Redesigning a minibinder against a Mucilaginibacter phosphoesterase

The target is a phosphoesterase HXTX domain-containing protein from Mucilaginibacter.

Target sequence: MLLLRPDDRICAEISSYKKFAAGLIGDYPSMGSTAHISVSKYTRKKPYIMRPAIETLQPKLKGMPAVTLQINNFKFFVHKNNTYTIYAAIEATYQSDNWFAALGKQLHISKSQLTPHITIARSINENCFYKLWPHFKYITFRQRFMINSLTVLERETLNSQSKWSIFHEFMFEHKTAASFA

Starting minibinder, the first incumbent: SMSDPEAIEEIKKALKEIEEKMKGKVDPEFLAEVRELVMEVLESDEESRRELAEFLRESLKNGEFSPLDLIHLHTLLKILLKKAKKRKEEGGS

The two are predicted to dock like this:
């Protein structure tokens, strides 16, 4: 899995919204996951493929700056199977749109495939959605945070019950401001 | 255990499925480059075809294939062609 990680403050706030949701609909599969922005999934590959792929991407991604993103309230997706995903929406700004376009270009991902969001409840049924959405629709949730890296997660084994671990992290650059004495 | 004709057929079927799944999701120029490299592997040697077929079977096993899987496929194709060229040079020239 390829993802962007928000800071601990955002992770804690998202966790509290997930606990609120679980209080209304009961425990649900995605309630325990740490907050993240998903960029792409992948099927586990052997290291002799993954290492060269990372080496090819490293110089391209190293030149990308860290980015400040803003959460702007909750929205939802409707899926083909009549399920819904409630998420914290990332505000589209000139800066964030250009940043995600650059990321997509380096990863060969069409811009239309990059809808940045932080999931609250993934693929819940219609009954659960109607219990949650009236509450989330009117919540004001506006927070700014910085993204400093792109994280590659993998499972340690081919077993789907295996724990996810960090395989690699692409660190973004911070612009250096001139110091004035 | 996969025969060479079986590997060839699996590669062709997988390429068609990948092109359908990736339509509108990735840069079409990148997808076209992957297609060209697959054709080069099909024309190389049996070892390369077998390894490619195994990779594709594993990658498509769950019915999911992502742009990152496509990047890994591109990387593997470059590796296989480099290895096939080295084998040809060591065995023939």
């Amino acid at each position: 899995m390829l993802l962007l990680r928000p800071d601990d403050r955002i992770c804690a706030e998202i966790s509290s919204y997930k606990k609120f949701a679980a209080g209304l609909i009961g425990d649900y599969p995605s309630m325990g996951s740490t907050a993240h922005i998903s960029v792409s999934k992948y099927t586990r590959k052997k290291p002799y493929i993954m290492r060269p792929a990372i080496e090819t991407l490293q110089p391209k991604l190293k030149g990308m700056p860290a980015v400040t993103l803003q959460i702007n309230n909750f929205k939802f997706f409707v899926h083909k199977n009549n399920t819904y995903t409630i998420y914290a929406a990332i505000e589209a700004t000139y800066q964030s749109d250009n940043w995600f376009a650059a990321l997509g270009k380096q990863l060969h991902i069409s811009k239309s495939q990059l809808t940045p969001h932080i999931t609250i409840a993934r693929s819940i049924n219609e009954n659960c959605f109607y219990k949650l959405w009236p509450h989330f629709k009117y919540i004001t949730f506006r927070q700014r945070f910085m993204i400093n890296s792109l994280t590659v997660l993998e499972r340690e084994t081919l077993n789907s019950q295996s724990k996810w671990s960090i395989f690699h992290e692409f660190m973004f650059e911070h612009k250096t401001a001139a110091s004035f004495a | 255990s996969m025969s060479d004709p079986e590997a060839i057929e699996e590669i062709k079927k997988a390429l068609k499925e990948i092109e359908e799944k990736m339509k509108g999701k990735v840069d079409p120029e990148f997808l076209a480059e992957v297609r060209e490299l697959v054709m080069e592997v099909l024309e190389s040697d049996e070892e390369s075809r077998r390894e490619l077929a195994e990779f594709l079977r594993e990658s498509l096993k769950n019915g999911e294939f992502s742009p990152l899987d496509l990047i890994h496929l591109h990387t593997l194709l470059k590796i296989l062609l480099k290895k096939a060229k080295k084998r040809k040079e060591e065995g023939g020239s």

Every structure and every shift in binding described here is computed by a model rather than measured.

The first variant, E to F at binder position 51 with F to Y at position 55, is predicted to be affinity-lowering. In the incumbent's third helix, E51 hydrogen-bonds to target Y48, and F55 rests against target K45 and I49. Phenylalanine cannot supply that hydrogen bond, but the variant cannot be placed reliably on the target, so neither change can be singled out. The starting design stays.

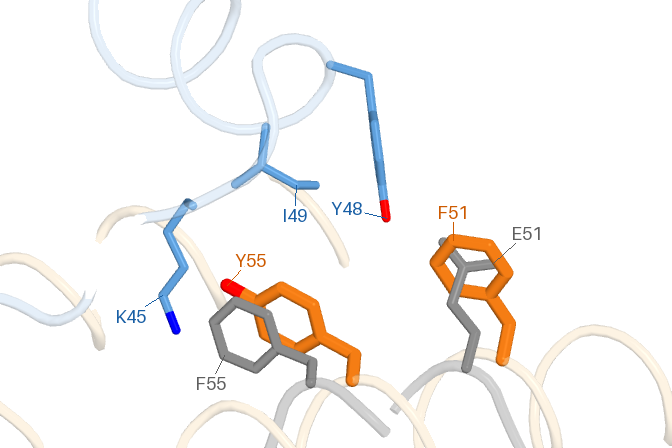
E to F at 51 and F to Y at 55 near target K45, Y48 and I49, with old side chains gray, new ones orange and target residues blue. Dashes in these pictures mark polar contacts in a single prediction; the text goes by what most predictions agree on, which may be fewer bonds.

The variant with K to R at position 83 and A to S at position 84 is predicted to bind more strongly than the incumbent. Neither original residue, both in the binder's fourth helix, keeps a steady hold on the target. Afterward R83 only grazes target Y48 and S84 still makes no lasting contact, so the contacts do not explain the gain. Both changes are carried forward.

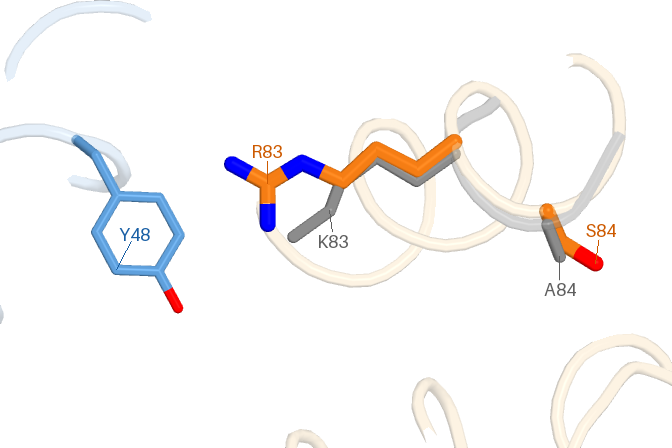
K to R at 83 and A to S at 84, shown with target Y48.

Introducing L to F at position 76 greatly decreases predicted affinity. The binder's L76, in the fourth helix, lies against target Y48 and I49, and with phenylalanine there the model finds no dependable arrangement of the complex. Both side chains are hydrophobic, so the likely difficulty is shape: a rigid ring may not fit where a branched leucine does. Leucine is retained.

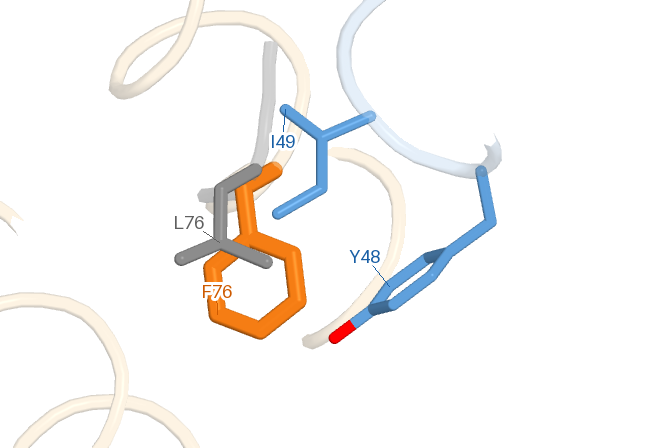
L to F at 76, beside target Y48 and I49.

In the model, H to F at position 72 renders the binder much stickier toward the target. From the fourth helix, histidine meets target Y42 and K45. Phenylalanine keeps these neighbors and also reaches target I49, M50 and A53, although binder I79 loses its packing against target P52. A nonpolar ring probably suits this largely hydrophobic patch better than histidine, whose nitrogens are costly to bury without polar partners. This variant becomes the incumbent.

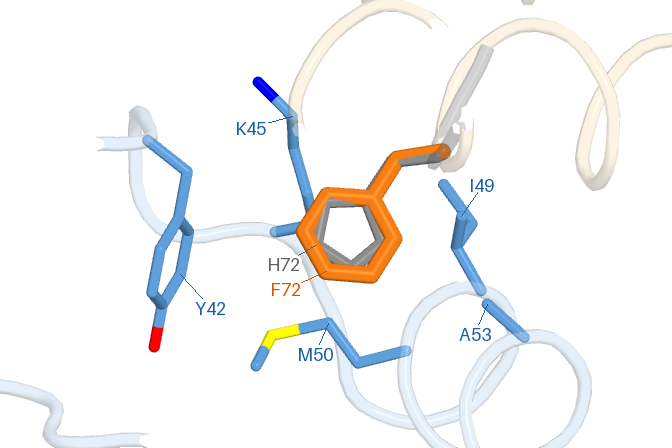
H to F at 72, among target Y42, K45, I49, M50 and A53.

The verdict on E to Y at position 51 with P to Y at position 67 is far poorer predicted binding. In the incumbent, E51 hydrogen-bonds to target Y48, while P67, at the start of the fourth helix, sits against target I109. The variant has no trustworthy placement. Losing the glutamate may matter, as may exchanging a compact, rigid proline for a bulky ring, but the effects cannot be separated. Both changes are dropped.

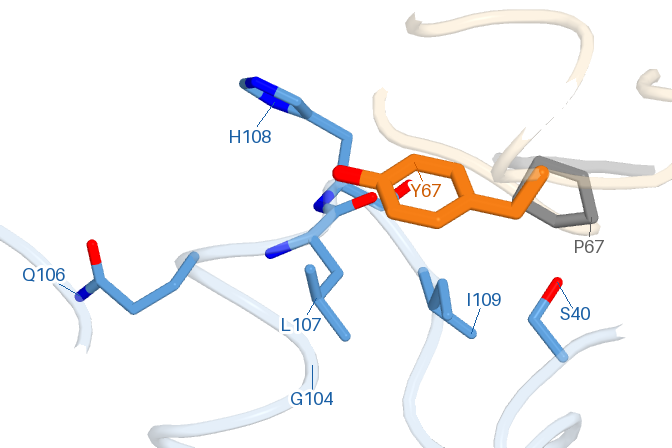
P to Y at 67, with the variant overlaid on the incumbent's pose, near target S40, L107, H108 and I109.

The model suggests that K to S at position 25 with D to R at position 27 hardly affects recognition of the target. These binder loop positions hydrogen-bond, backbone to backbone, with target S110 and H108 respectively, and both bonds survive. S25 still touches target Q113 but loses a further bond to S110, while R27 lies along target K105 and H108. A grip made through the main chain plausibly tolerates different side chains. The incumbent stands.

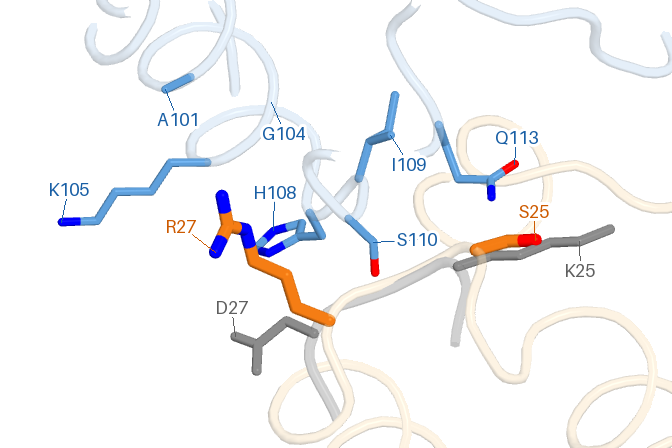
K to S at 25 and D to R at 27, near target K105, H108, S110 and Q113.

Variant F to V at position 72 is predicted to be strongly affinity-lowering. Valine still meets target K45, I49 and M50 but no longer reaches Y42 or A53. Binder L76 also loses target Y48, while binder I79 regains target P52. Hydrophobic character alone seems insufficient here, and the patch appears to need a side chain broad enough to span it. F72 stays.

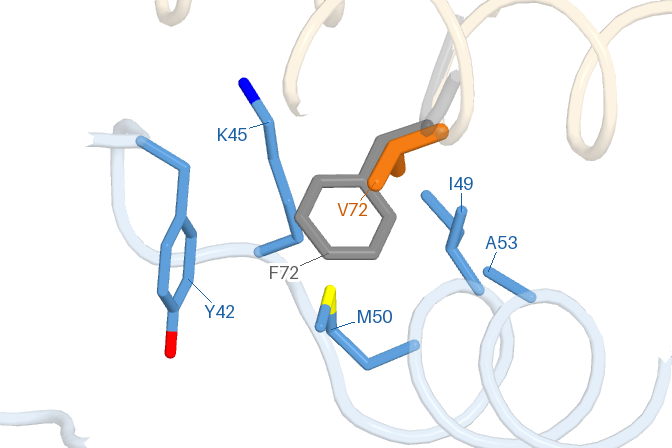
F to V at 72, among target Y42, K45, I49, M50 and A53.

With I to Y at position 71, the binder is expected to hold the target about as strongly as the incumbent does. Isoleucine, in the fourth helix, contacts target L107 and H108. Tyrosine keeps H108 and exchanges L107 for target A53 and L57. Meanwhile binder F72 loses target I49, and binder G24 loses a backbone hydrogen bond to target S110. Gains and losses may cancel, and I71 is kept.

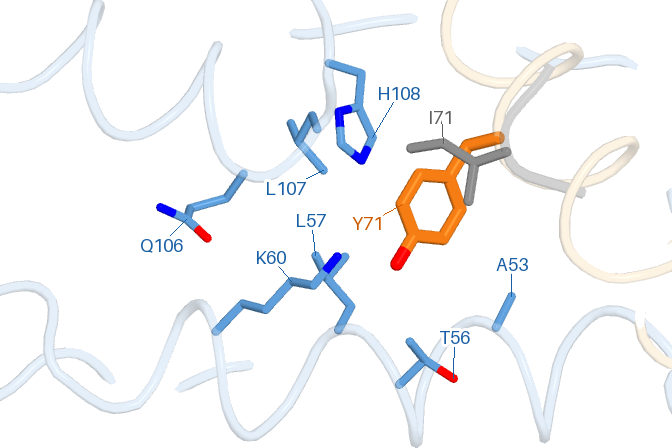
I to Y at 71, with target A53, L57, L107 and H108.

Introducing L to F at position 68 increases predicted affinity. Leucine, near the start of the binder's fourth helix, nestles against target L2 and Y42. Phenylalanine preserves those contacts and extends to target L57 and V152, and its backbone hydrogen-bonds to target S40. Nearby, binder I71 gains target L57, and binder S66 trades its hydrogen bond to target K41 for simple packing. The ring probably fills a hydrophobic recess more completely. This variant is the new incumbent.

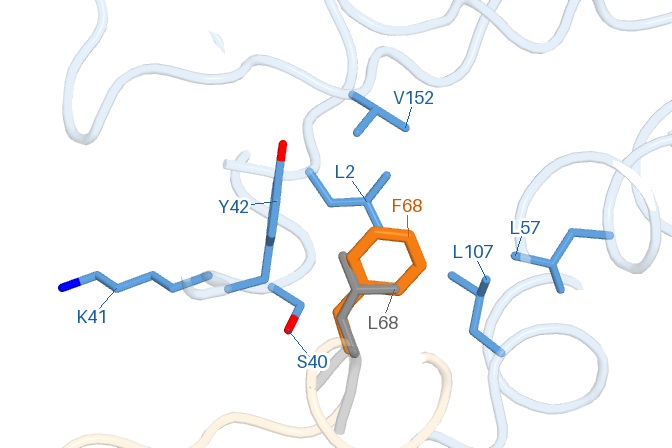
L to F at 68, with target L2, S40, Y42, L57 and V152.

As modelled, F to Y at position 30 leaves the binder about as sticky as before. Either ring, projecting from the second helix, leans on target H108. Tyrosine differs only by a hydroxyl group, which gains no hydrogen bond to the target and so presumably adds little. The incumbent keeps F30.

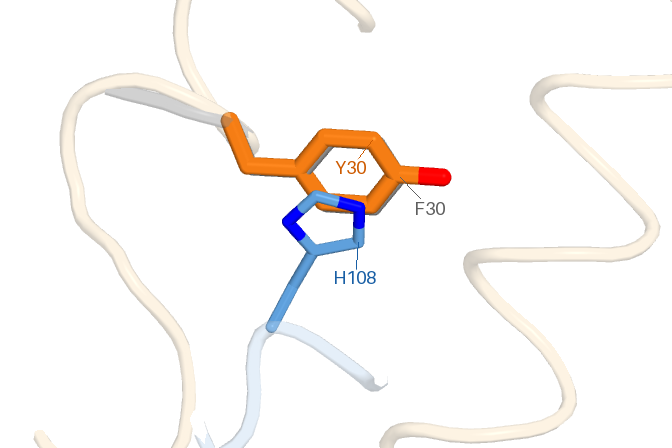
F to Y at 30, beside target H108.

For D to L at position 69, the prediction is much poorer binding. This aspartate in the fourth helix touches target Y42, accepts a hydrogen bond from the backbone of target T43 and forms a salt bridge with target K45. Leucine merely brushes K45. Binder F68 also loses target S40 and V152, and binder K25 loses a bond to target S110. Leucine resembles aspartate in shape, so the missing carboxylate is the likely cause. D69 stays.

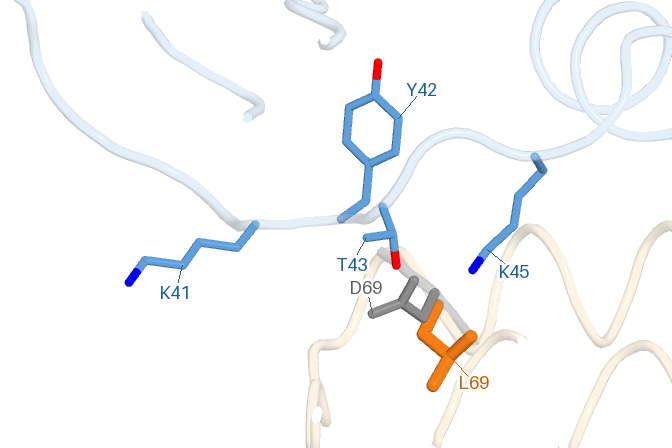
D to L at 69, near target K41, Y42, T43 and K45.

The model suggests that K to E at position 25 with D to A at position 69 hinders recognition. Binder E25 retains the backbone pairing with target S110 and the contact with Q113, though a further bond to S110 disappears. Binder A69 only skims target K41 and Y42, without aspartate's hydrogen bond or salt bridge. New hydrogen bonds from binder G24 and S66 apparently do not compensate. The leucine result casts suspicion on position 69, but this pair does not isolate it. Neither change is kept.

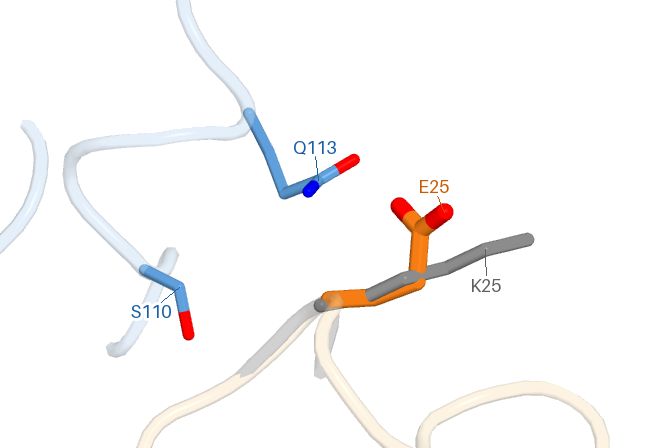
K to E at 25, beside target S110 and Q113.

Variant K to I at position 25 is predicted to be roughly affinity-preserving. Isoleucine maintains the loop's backbone hydrogen bonds to target S110 and its packing against target Q113, although binder F68 and I71 slip away from target L57. Lysine's positive charge thus seems dispensable, as one would expect when the main chain does the bonding. With no clear gain, K25 remains.

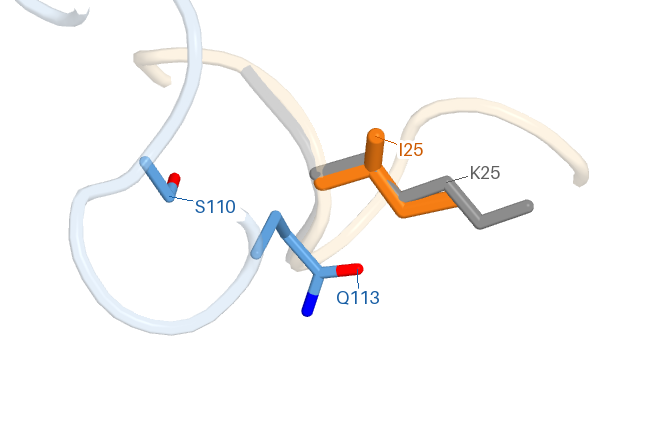
K to I at 25, beside target S110 and Q113.

The variant with F to W at position 68 is computed to bind far less strongly than the incumbent. Tryptophan still contacts target L2, Y42 and L57 and picks up L107, but it loses target V152 and the backbone hydrogen bond to target S40. Leucine, phenylalanine and tryptophan together suggest a size optimum, with the double ring too large to seat in the same way. F68 is retained.

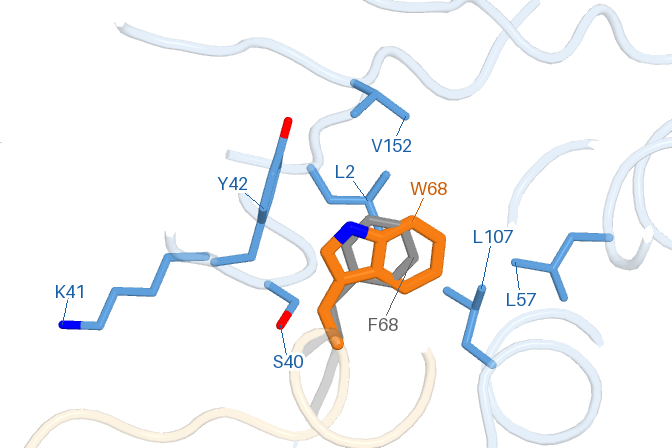
F to W at 68, with target L2, S40, Y42, L57, L107 and V152.

Introducing F to L at position 55 and D to E at position 69 sharply decreases predicted affinity. Where binder F55 covers target K45 and I49, leucine scarcely reaches I49. Binder E69 keeps the salt bridge to target K45 and the bond to the T43 backbone, and even adds a hydrogen bond to T43. However, binder K25 and V26 lose bonds to target S110, and F68 loses target V152. The lost ring, a shift imposed by the longer acid, or both could be responsible. The incumbent stands.

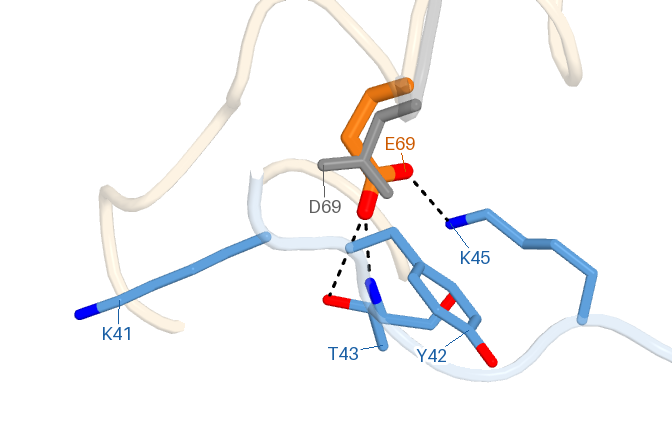
D to E at 69, near target K41, Y42, T43 and K45.

In the model, D to N at position 27 with I to F at position 79 makes the binder less sticky. In the loop, N27 contacts target H108 just as aspartate does. In the fourth helix, I79 lightly touches target Y48 and P52, whereas F79 settles against Y48. Binder F68 also loses target V152. The larger ring might displace the helix, but the contacts leave the cause uncertain. Both changes are discarded.

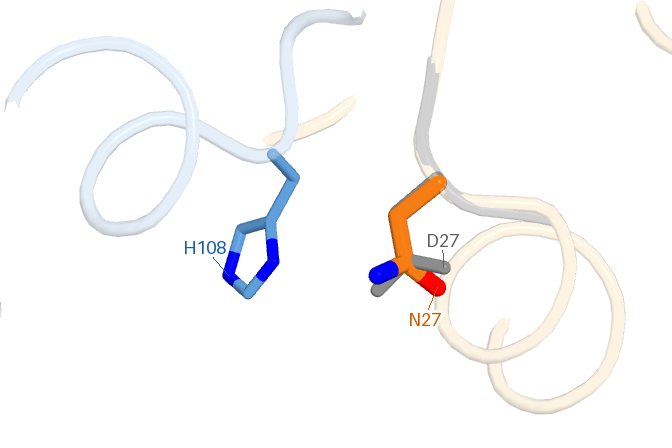
D to N at 27, beside target H108.

The result for D to Y at position 27 is essentially unaffected predicted binding. Tyrosine keeps the loop's backbone bond and packing with target H108 and spreads over target K105, I109 and S110. Wider contact brings no evident benefit, perhaps because the shared backbone bond matters most here. D27 stays.

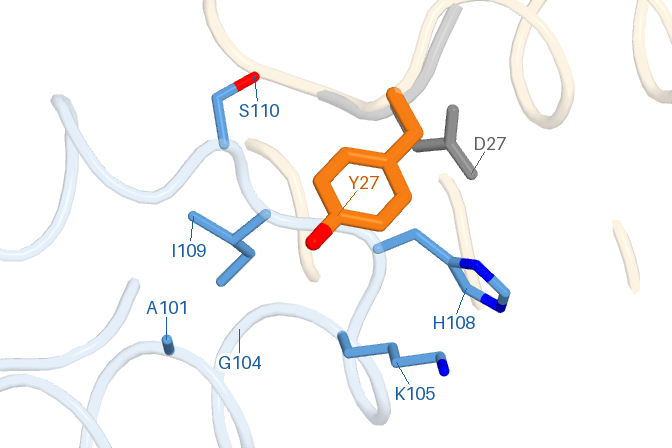
D to Y at 27, near target K105, H108, I109 and S110.

The model suggests that R to E at position 83 has little effect on recognition. The binder's arginine makes only glancing contact with target Y48, and glutamate has no persistent partner. Tolerance of this charge reversal argues against a specific role for arginine, and the earlier gain at positions 83 and 84 remains unexplained. R83 is kept.

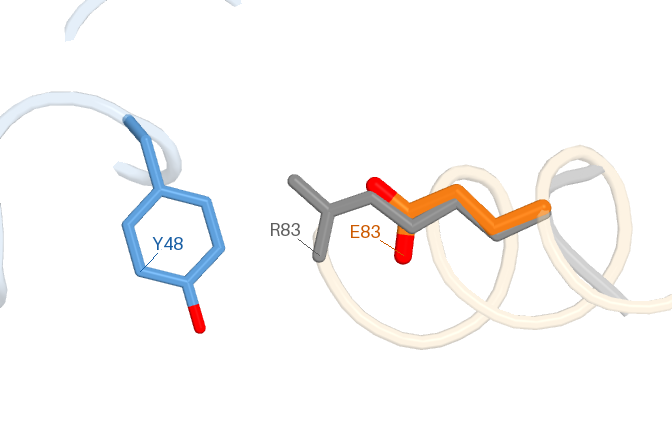
R to E at 83, shown with target Y48.

The best design overall carries L to F at position 68, H to F at position 72, K to R at position 83 and A to S at position 84. It is predicted to bind far better than the starting design, and its interface is modelled with confidence.

Final sequence: SMSDPEAIEEIKKALKEIEEKMKGKVDPEFLAEVRELVMEVLESDEESRRELAEFLRESLKNGEFSPFDLIFLHTLLKILLKRSKKRKEEGGS

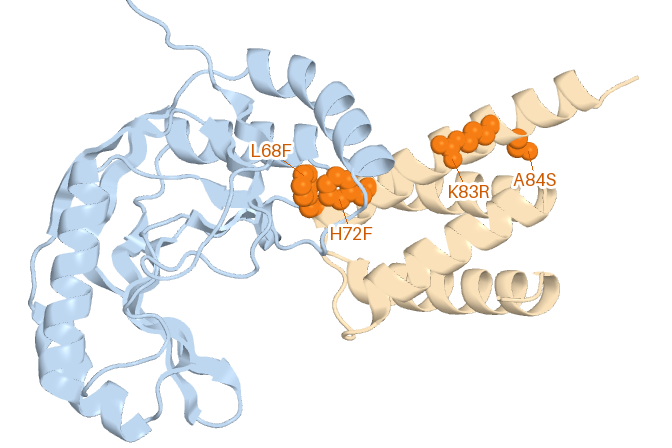
The final complex, with the target pale blue, the binder pale orange and side chains that differ from the start as orange spheres.

For this target, the predictions favor an interface built on the binder's fourth helix. Phenylalanine is the best residue tried at position 68, against target L2, Y42, L57 and V152, and at position 72, against target Y42, K45, I49, M50 and A53. Between them, position 69 favors aspartate, which engages the backbone of target T43 and the charge of target K45. Leucine is preferred to phenylalanine at position 76. Binder E51, F55, P67 and I79 are sensible to keep, although they were changed only in paired variants.

The binder loop at positions 25 to 27 holds target S110 and H108 mainly through its backbone, and positions 25 and 27 accept varied side chains. Tyrosine at position 30 or 71 and glutamate at position 83 make little predicted difference. The predictions weigh most clearly against oversized rings at positions 68 and 76, a small or polar side chain at position 72, and loss of the carboxylate at position 69.